# Tuning an antibody Fv against a Nocardia protein

The target is a protein-tyrosine-phosphatase-like N-terminal domain-containing protein from Nocardia.

Target sequence: MTQSPVDHAAHPRGDLPLDQKLALEAAAARLLREFGDHTDEHTIDHLLYSTYNRVARQAKVETFLPLLAERFTRERLQAMTAPG

Starting Fv: VH: QVQLVQSGAEVKKPGASVKVSCKAFGYINDDQSVHWVRQAPGQGLEWVGWIRPANGRTNYAQKFQGRVTMTRDTSISTAYMELSRLRSDDTAVYYCARYSPTVFLFGSFAYWGQGTMVTVSS VL: DIQMTQSPSSVSASVGDRVTIACRASQSVDKFLNWYQQRPGKAPQLLIYAASSLESGVPSRFSGSGSGTDFTLTINSLQPEDFATYYCQQSYSSPPTFGGGTKLEIK

Folding the sequences together gives this model.
Amino acid sequence: MTQSPVDHAAHPRGDLPLDQKLALEAAAARLLREFGDHTDEHTIDHLLYSTYNRVARQAKVETFLPLLAERFTRERLQAMTAPG
Amino acid sequence: QVQLVQSGAEVKKPGASVKVSCKAFGYINDDQSVHWVRQAPGQGLEWVGWIRPANGRTNYAQKFQGRVTMTRDTSISTAYMELSRLRSDDTAVYYCARYSPTVFLFGSFAYWGQGTMVTVSS
Amino acid sequence: DIQMTQSPSSVSASVGDRVTIACRASQSVDKFLNWYQQRPGKAPQLLIYAASSLESGVPSRFSGSGSGTDFTLTINSLQPEDFATYYCQQSYSSPPTFGGGTKLEIK
Repeated sequence: MTQSPVDHAAHPRGDLPLDQKLALEAAAARLLREFGDHTDEHTIDHLLYSTYNRVARQAKVETFLPLLAERFTRERLQAMTAPG
Repeated sequence: QVQLVQSGAEVKKPGASVKVSCKAFGYINDDQSVHWVRQAPGQGLEWVGWIRPANGRTNYAQKFQGRVTMTRDTSISTAYMELSRLRSDDTAVYYCARYSPTVFLFGSFAYWGQGTMVTVSS
Repeated sequence: DIQMTQSPSSVSASVGDRVTIACRASQSVDKFLNWYQQRPGKAPQLLIYAASSLESGVPSRFSGSGSGTDFTLTINSLQPEDFATYYCQQSYSSPPTFGGGTKLEIK
């Protein structure tokens, strides 16, 4: 595969395929609707992005990465925003 | 492909209130917050707060708690910021700003209104 | 809140020069650091997001680098239209905070 011989964009998500970006946008929107009362979109974007990159480093196939990232991010948000 | 157009300049006396509008044109996501940022003459940028148009929830910088109210009317794609009990140090250009629709720009303000000058003087 | 410190507060340079602007965060912001250009009388415009990613339409003479607490904006081969004020902004945590700005003046 002919990736650029220089590193990919200094930010890993800069090279995401369109289908991954759209899936992650949809995941972020769902999480914001669920947790937006307790957490701002910066926090949700940060958690989803860091989770996506963590699971992507271990993944063989990209198809399920946005769903896995969303699931783990949801679990993390649930732990952080326990009902008061 | 988003354009933000703000209401015109305002001149107010100390103690009054001002309400600035920000109308969006193009593709918008009402689940994303609309942010307000101000800039006093010759000074830097200061975040005021955000409103999420889909549900009307807000988050205000502590400095503005009790003086700022953000509202919206989704039927006309417009957000509002009202600042009360104005003082001379509220003189600033007030901007609305939005993120790119993509989730991975991490709170980078890709779209800005043209700004609304609010002058508070006696 | 995360404090963002820019240096220098102003710089004078000639067309064709290379200019470097620094931004330091009071705690790590990872790569969640954005740069804006503001021309006099205009709204800020996003130049660089995520420390080093160029926004669409931004000339390649602009570059960003850094992570954690220390970040740099570099302008190679300065052009007359680059006369502006530059701001960094962290997007790691709420509230978003901006640096104090660096005014770039053309000699």

HC and LC mark the antibody's heavy and light chains, and residues with neither label belong to the target. Numbering runs sequentially along each chain and follows no antibody scheme. Every effect described here rests on a computed assessment of a predicted interface, so neither structures nor outcomes are measured.

The site spans two helical stretches, Leu24 to Arg33 and Glu41 to Tyr49, the loop from Gly36 to Asp40 between them, and the loop residues Gly14 and Asp15. The starting Fv has no reliable predicted placement on the target. Each trial modifies the best design so far, called the incumbent, and is judged against it.

## Trial 1: HC F104Y + LC F32H

The binder with HC F104Y + LC F32H is predicted to underperform the incumbent. Both substitutions make an aromatic side chain more polar, one in CDR-H3 and one in CDR-L1. Neither design docks convincingly, so contacts cannot explain the difference.

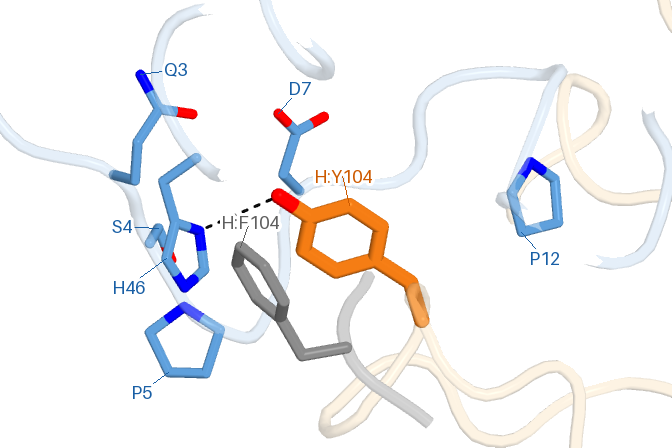
HC F104Y near Pro5, Asp7, Pro12 and His46, with the old binder laid onto the new pose, the old side chain gray, the new one orange and target residues blue. Each close-up shows one of several predicted models, with close polar atoms joined by dashes; the text follows the consensus of the predictions, so the two can differ.

## Trial 2: LC Y49F + LC S53Y

At a glance, LC Y49F + LC S53Y seems to hurt predicted binding. A framework tyrosine loses its hydroxyl, while a small CDR-L2 residue becomes a bulky aromatic. The placement remains uncertain, leaving the cause open.

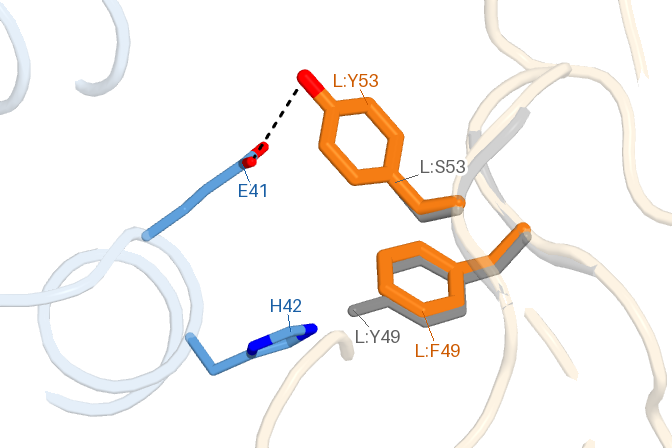
LC Y49F + LC S53Y with Glu41 and His42, the old binder laid onto the new pose.

## Trial 3: HC W50H + HC L105W

HC W50H + HC L105W probably impairs binding, according to the model. CDR-H2 gives up a large indole ring and CDR-H3 acquires one. With no dependable pose on either side, the loss cannot be traced to a contact.

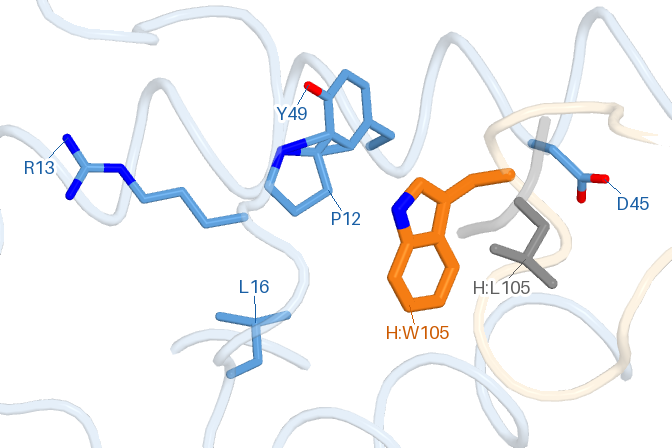
HC L105W with Pro12, Arg13, Leu16, Asp45 and Tyr49.

## Trial 4: HC F104L + HC F106G

For the HC F104L + HC F106G variant, the prediction is that it binds the target worse. CDR-H3 loses two aromatic rings, and glycine may loosen the loop, though the poses are too uncertain to confirm this. The starting design remains the incumbent.

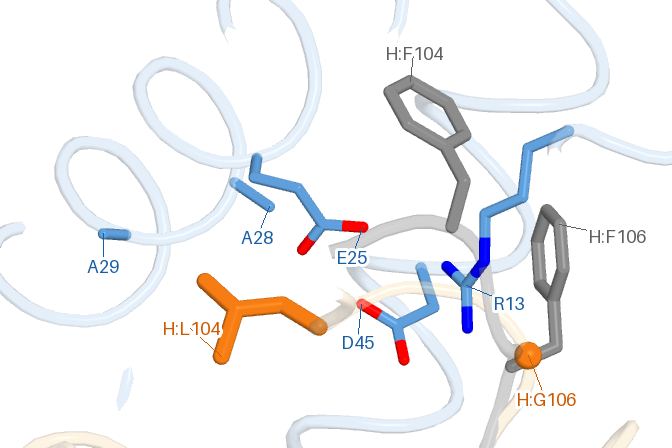
HC F104L + HC F106G with Arg13, Glu25, Ala28, Ala29 and Asp45, the old binder laid onto the new pose.

## Trial 5: LC S52K + LC Y92E

LC S52K + LC Y92E renders the modelled antibody more potent at binding the target. A credible pose now appears, yet LC Lys52 in CDR-L2 makes no consistent contact, and LC Glu92 in CDR-L3 only grazes His42 and His46. These contacts do not explain the gain. Both substitutions are carried forward.

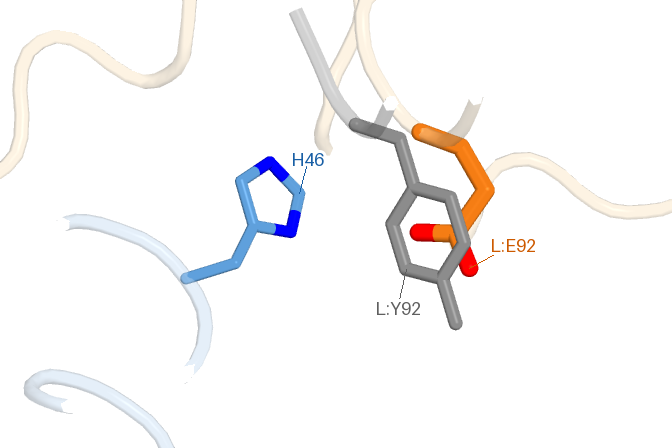
LC Y92E beside His46.

## Trial 6: HC T102N + LC K31G

As a variant of the incumbent, HC T102N + LC K31G is a far weaker predicted binder. In the incumbent, HC Thr102 rests against Arg13, while LC Lys31 lies against Tyr49 and hydrogen-bonds to it. The variant has no reliable pose. Glycine cannot replace the lysine's long side chain, which is a plausible cause, although the more polar asparagine may contribute.

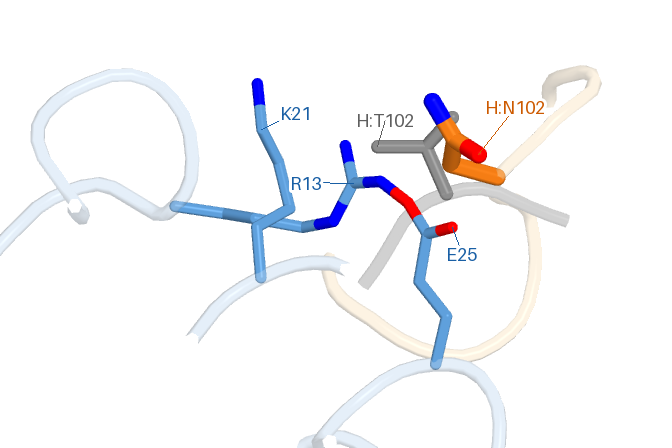
HC T102N with Arg13, Lys21 and Glu25.

## Trial 7: HC F104Y + LC F32L

The binder with HC F104Y + LC F32L is predicted to fall far short of the incumbent. Beforehand, HC Phe104 sits among Leu16, Leu24, Leu48 and Tyr49, with its backbone hydrogen-bonded to Asp45, and LC Phe32 lies against His46 and Tyr49. Afterward, the docking is uncertain. A hydroxyl may be costly in that hydrophobic patch, and leucine lacks the flat face that suits aromatic neighbors.

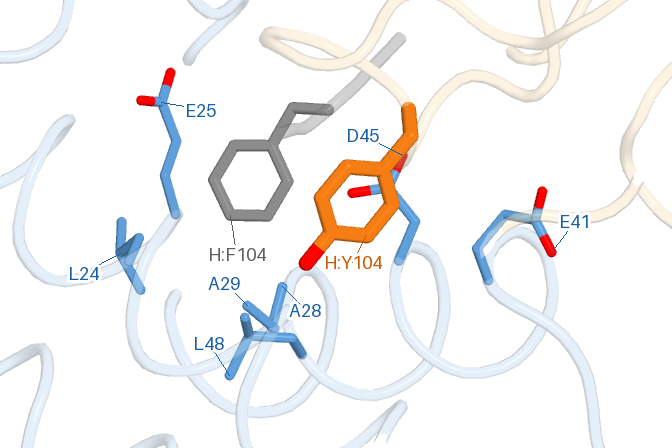
HC F104Y with Leu24, Glu25, Ala28, Asp45 and Leu48, the variant laid onto the earlier pose.

## Trial 8: LC E92Y + LC P96L

On a quick reading, LC E92Y + LC P96L seems to help predicted binding greatly. Where LC Glu92 only brushes the two histidines, the restored LC Tyr92 packs against His46 and hydrogen-bonds through its backbone to His42. LC position 96 makes no steady contact as either proline or leucine.

The pose also shifts. HC Phe104 gains packing with Ala28 and Ala29 and a backbone hydrogen bond to Glu25, while HC Thr102 leaves Arg13 and HC Val103 loses its packing with Leu24 and Glu25. The benefit may come from this reseating as well as from the aromatic ring, and neither substitution can claim it alone. Both are kept.

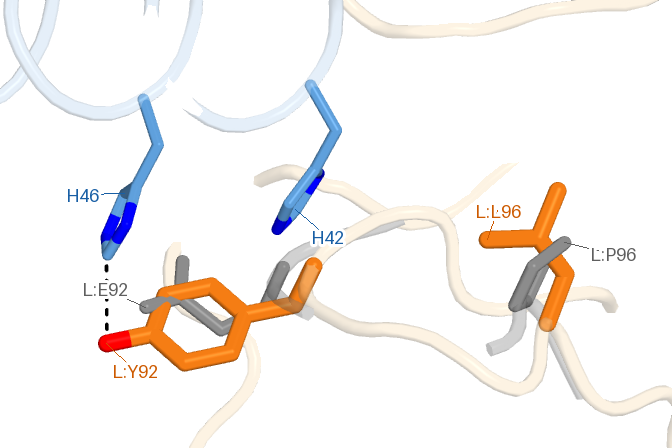
LC E92Y + LC P96L with His42 and His46, the old binder laid onto the new pose.

## Trial 9: LC F32Y + LC S93R

LC F32Y + LC S93R probably impairs binding severely, the model suggests. The incumbent's LC Phe32 nestles against His46 and Tyr49, and LC Ser93 just reaches His42. The variant cannot be placed with confidence. The added hydroxyl may disturb the ring's fit, or the long, charged arginine may crowd the histidines.

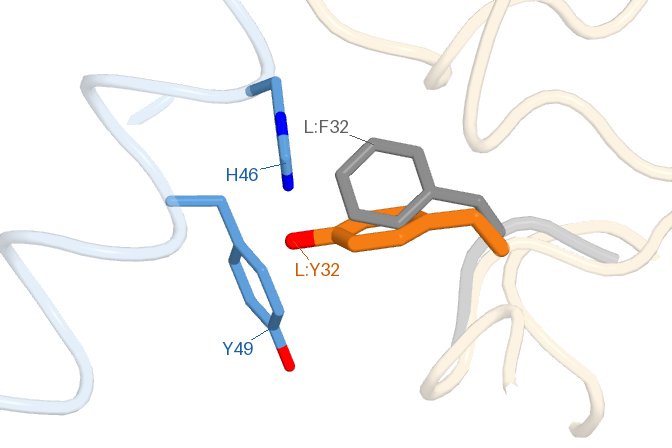
LC F32Y with His46 and Tyr49, the variant laid onto the earlier pose.

## Trial 10: HC V103R + HC G107P

Here is how the HC V103R + HC G107P variant fares: it is predicted to bind the target better. HC Arg103 only skims Glu25, as the valine does. HC Pro107 presses against Asp45, where glycine makes no lasting contact, and proline's restricted backbone may also steady CDR-H3.

Elsewhere, HC Asn55 gains packing with Asp37 and a hydrogen bond to its backbone, and HC Arg57 meets His38. HC Trp50 loses Asp40, and LC Ser53 loses hydrogen bonds to Asp15 and Lys21. This variant becomes the incumbent.

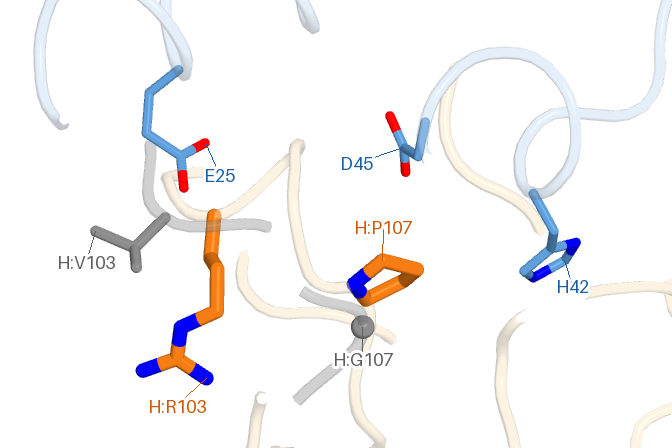
HC V103R + HC G107P with Glu25, His42 and Asp45.

## Trial 11: HC F104I + LC L96S

HC F104I + LC L96S leaves the binder neither more nor less potent in the prediction. Like phenylalanine, HC Ile104 covers Ala28, Ala29 and Leu32 and keeps the backbone hydrogen bond to Glu25. This suggests that the patch calls for hydrophobic bulk, which need not be aromatic. LC Leu96, by now packed against His42, gives way to a serine that hardly reaches it, while HC Leu105 gains contact with Ala28. The incumbent stays.

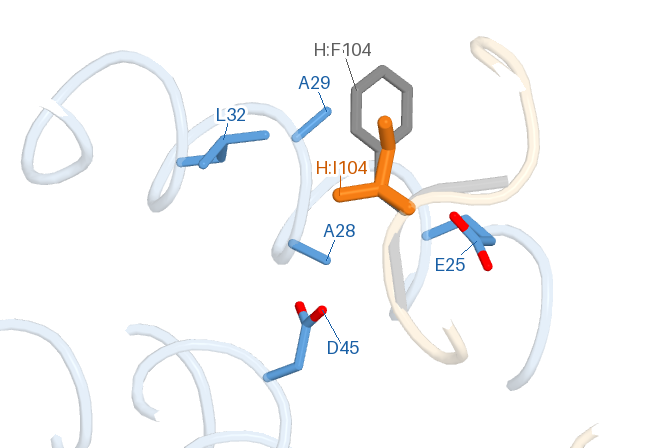
HC F104I with Glu25, Ala28, Ala29, Leu32 and Asp45.

## Trial 12: HC F104S + LC K52Y

Set against the incumbent, HC F104S + LC K52Y is a much weaker predicted binder. HC Ser104 retains only Ala29, losing Ala28, Leu32 and the hydrogen bond to Glu25. LC Lys52, which now forms a salt bridge with Asp15, becomes a tyrosine offering only a hydrogen bond.

CDR-H2 rearranges too, with HC Arg52 switching its salt bridge from Asp37 to Glu41 and HC Asn55 releasing Asp37. Lost hydrophobic cover and the lost Asp15 charge pair are both plausible causes.

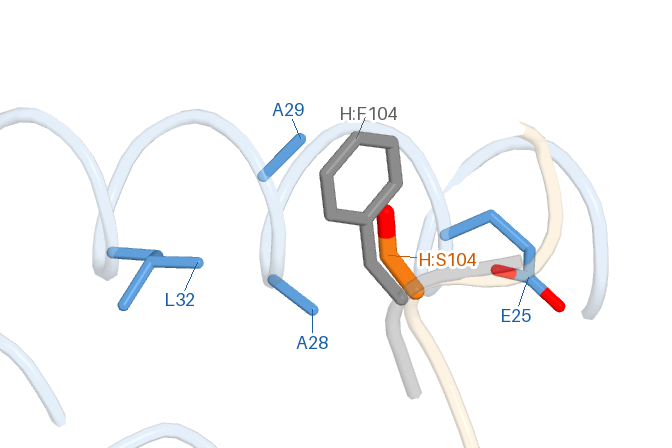
HC F104S with Glu25, Ala28, Ala29 and Leu32.

## Trial 13: HC R52Q + HC Y99L

The binder with HC R52Q + HC Y99L is computed to underperform the incumbent by a wide margin. HC Arg52 pairs with Asp37 and hydrogen-bonds to the backbone of Gly36, while HC Tyr99 leans on Glu41 and hydrogen-bonds to His42. Glutamine lacks the charge and leucine lacks the hydroxyl, which may be why the variant finds no dependable pose.

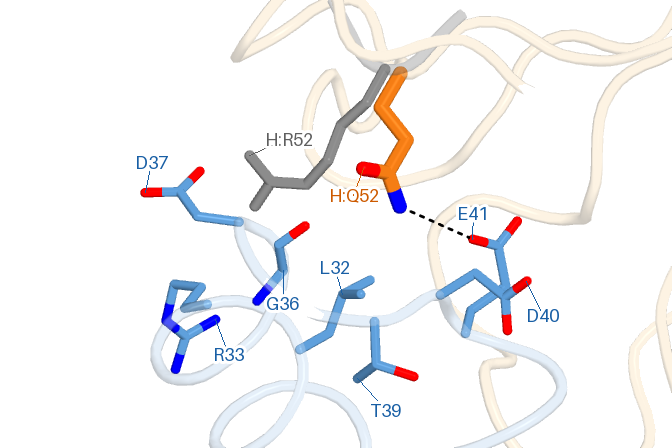
HC R52Q with Leu32, Arg33, Gly36, Asp37 and Glu41.

## Trial 14: HC R103I + HC L105Q

In brief, HC R103I + HC L105Q seems to hurt modelled binding. HC Leu105 fits among Leu24, Asp45 and Tyr49, its backbone hydrogen-bonded to Glu25. The variant docks differently, with HC Gln105 only glancing off Arg13 and His46, and HC Ile103 trading the arginine's faint Glu25 contact for packing with Pro12. A polar amide probably suits the leucine's niche poorly, though its effect is not isolated.

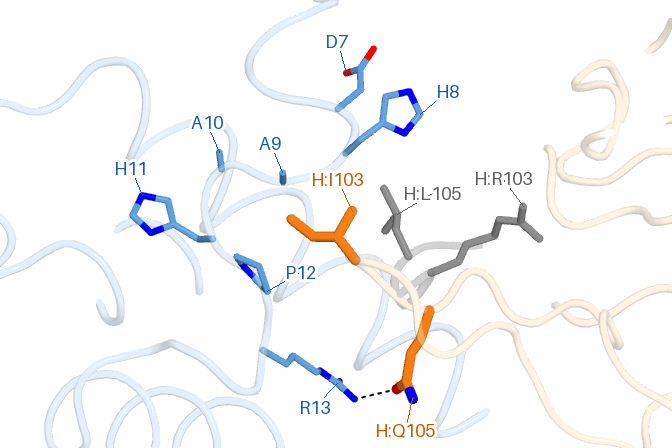
HC R103I + HC L105Q with the stretch from Asp7 to Arg13, the old binder laid onto the new pose.

## Trial 15: HC S33Q + LC F32Y

HC S33Q + LC F32Y is expected to impair binding sharply. HC Ser33 in CDR-H1 hydrogen-bonds to Glu41 through both backbone and side chain. The longer glutamine instead bonds to the backbones of Gly36, Thr39 and Glu41 and rests on Asp40. LC Tyr32 keeps His46 and hydrogen-bonds to Asp45, but loses the phenylalanine's contact with Tyr49.

The salt bridge from HC Asp31 to Arg33 also disappears, as do hydrogen bonds from HC Arg52 and HC Asn55 to the target's loop. The new hydrogen bonds apparently fail to repay the contacts they displace.

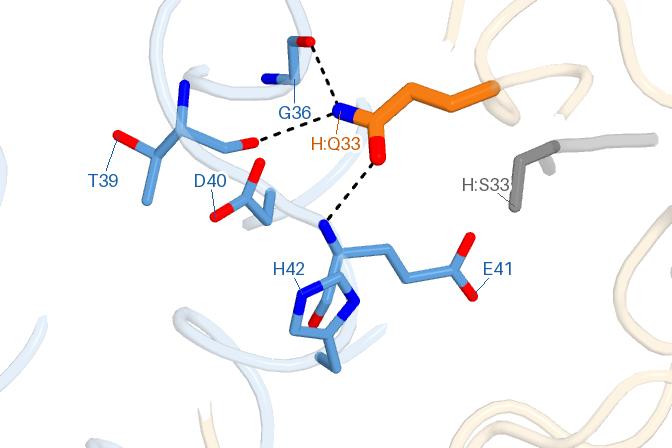
HC S33Q with Gly36, Thr39, Asp40, Glu41 and His42.

## Trial 16: HC R103S + HC F104G

The verdict on the HC R103S + HC F104G variant is that it binds far worse in the model. HC position 103 stays in marginal contact with Glu25. HC Gly104, however, abandons Ala28, Ala29 and Leu32 and only brushes Glu25 and Asp45, while HC Asp31 loses Leu32 and Arg33. Together with the serine and isoleucine variants, this points to a need for nonpolar bulk at HC position 104.

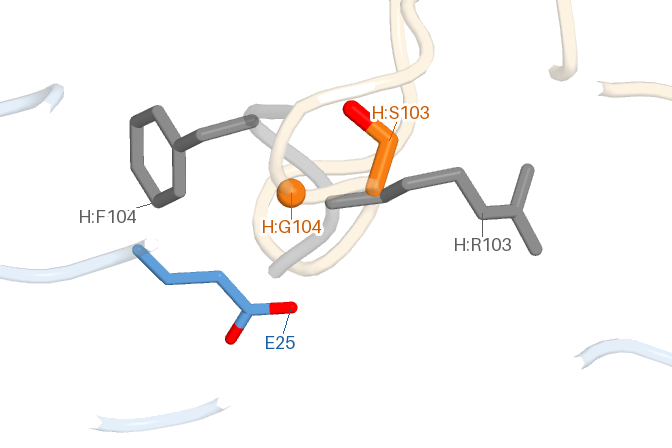
HC R103S + HC F104G with Glu25, the old binder laid onto the new pose.

## Trial 17: HC R52S + HC F106Y

HC R52S + HC F106Y renders the antibody a far less potent predicted binder. Short, neutral serine cannot reproduce the hold of HC Arg52 on Gly36 and Asp37, and HC Phe106, which lies against Tyr49, acquires a hydroxyl. No trustworthy pose remains. Both variants lacking HC Arg52 end this way, suggesting that it anchors the antibody, although each carries a second substitution.

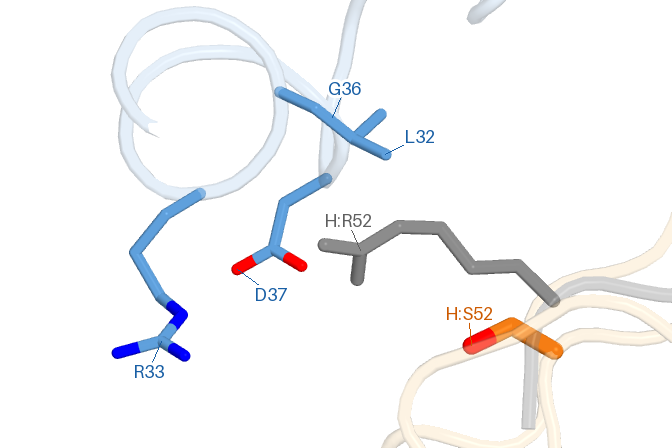
HC R52S with Leu32, Arg33, Gly36 and Asp37, the variant laid onto the earlier pose.

## The resulting design

The best design overall is the variant from trial 10. It differs from the start by HC V103R + HC G107P + LC S52K + LC P96L, with LC position 92 back at tyrosine. It is predicted to bind far better than the start, through a confidently modelled interface.

Final Fv: VH: QVQLVQSGAEVKKPGASVKVSCKAFGYINDDQSVHWVRQAPGQGLEWVGWIRPANGRTNYAQKFQGRVTMTRDTSISTAYMELSRLRSDDTAVYYCARYSPTRFLFPSFAYWGQGTMVTVSS VL: DIQMTQSPSSVSASVGDRVTIACRASQSVDKFLNWYQQRPGKAPQLLIYAAKSLESGVPSRFSGSGSGTDFTLTINSLQPEDFATYYCQQSYSSPLTFGGGTKLEIK

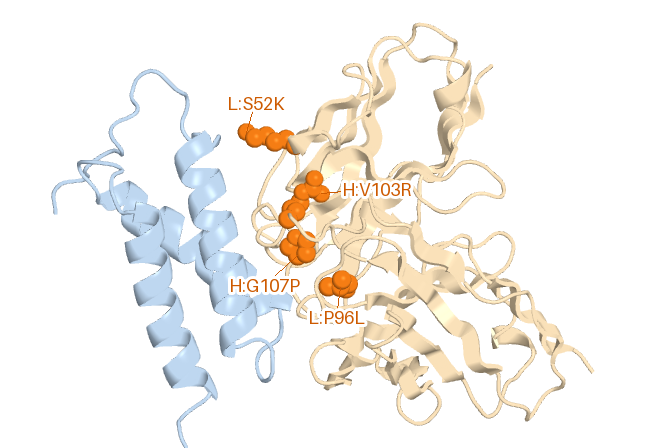
The whole final complex, with the target pale blue, the binder pale orange and side chains that differ from the start as orange spheres.

## What this target wants from a binder

The predictions favor nonpolar side chains against the helices. HC position 104 calls for phenylalanine or isoleucine over Ala28, Ala29 and Leu32, with HC Leu105 beside Leu24 and Tyr49 and HC Pro107 against Asp45. The rings of HC Phe106, LC Phe32 and LC Tyr92 cover His46 and Tyr49 between them, helped at Tyr49 by LC Lys31.

Around this core, the predictions favor matched charges and well-placed hydrogen bonds: HC Arg52 and HC Asn55 with Asp37, HC Asp31 with Arg33, LC Lys52 with Asp15, a small HC Ser33 with Glu41, and HC Tyr99 with His42.

They disfavor small or polar residues at HC position 104, glutamine at HC position 105, neutral replacements for HC Arg52, and even the modest step from phenylalanine to tyrosine at the interface. Because every trial pairs substitutions, these preferences are inferences, firmest where several variants agree.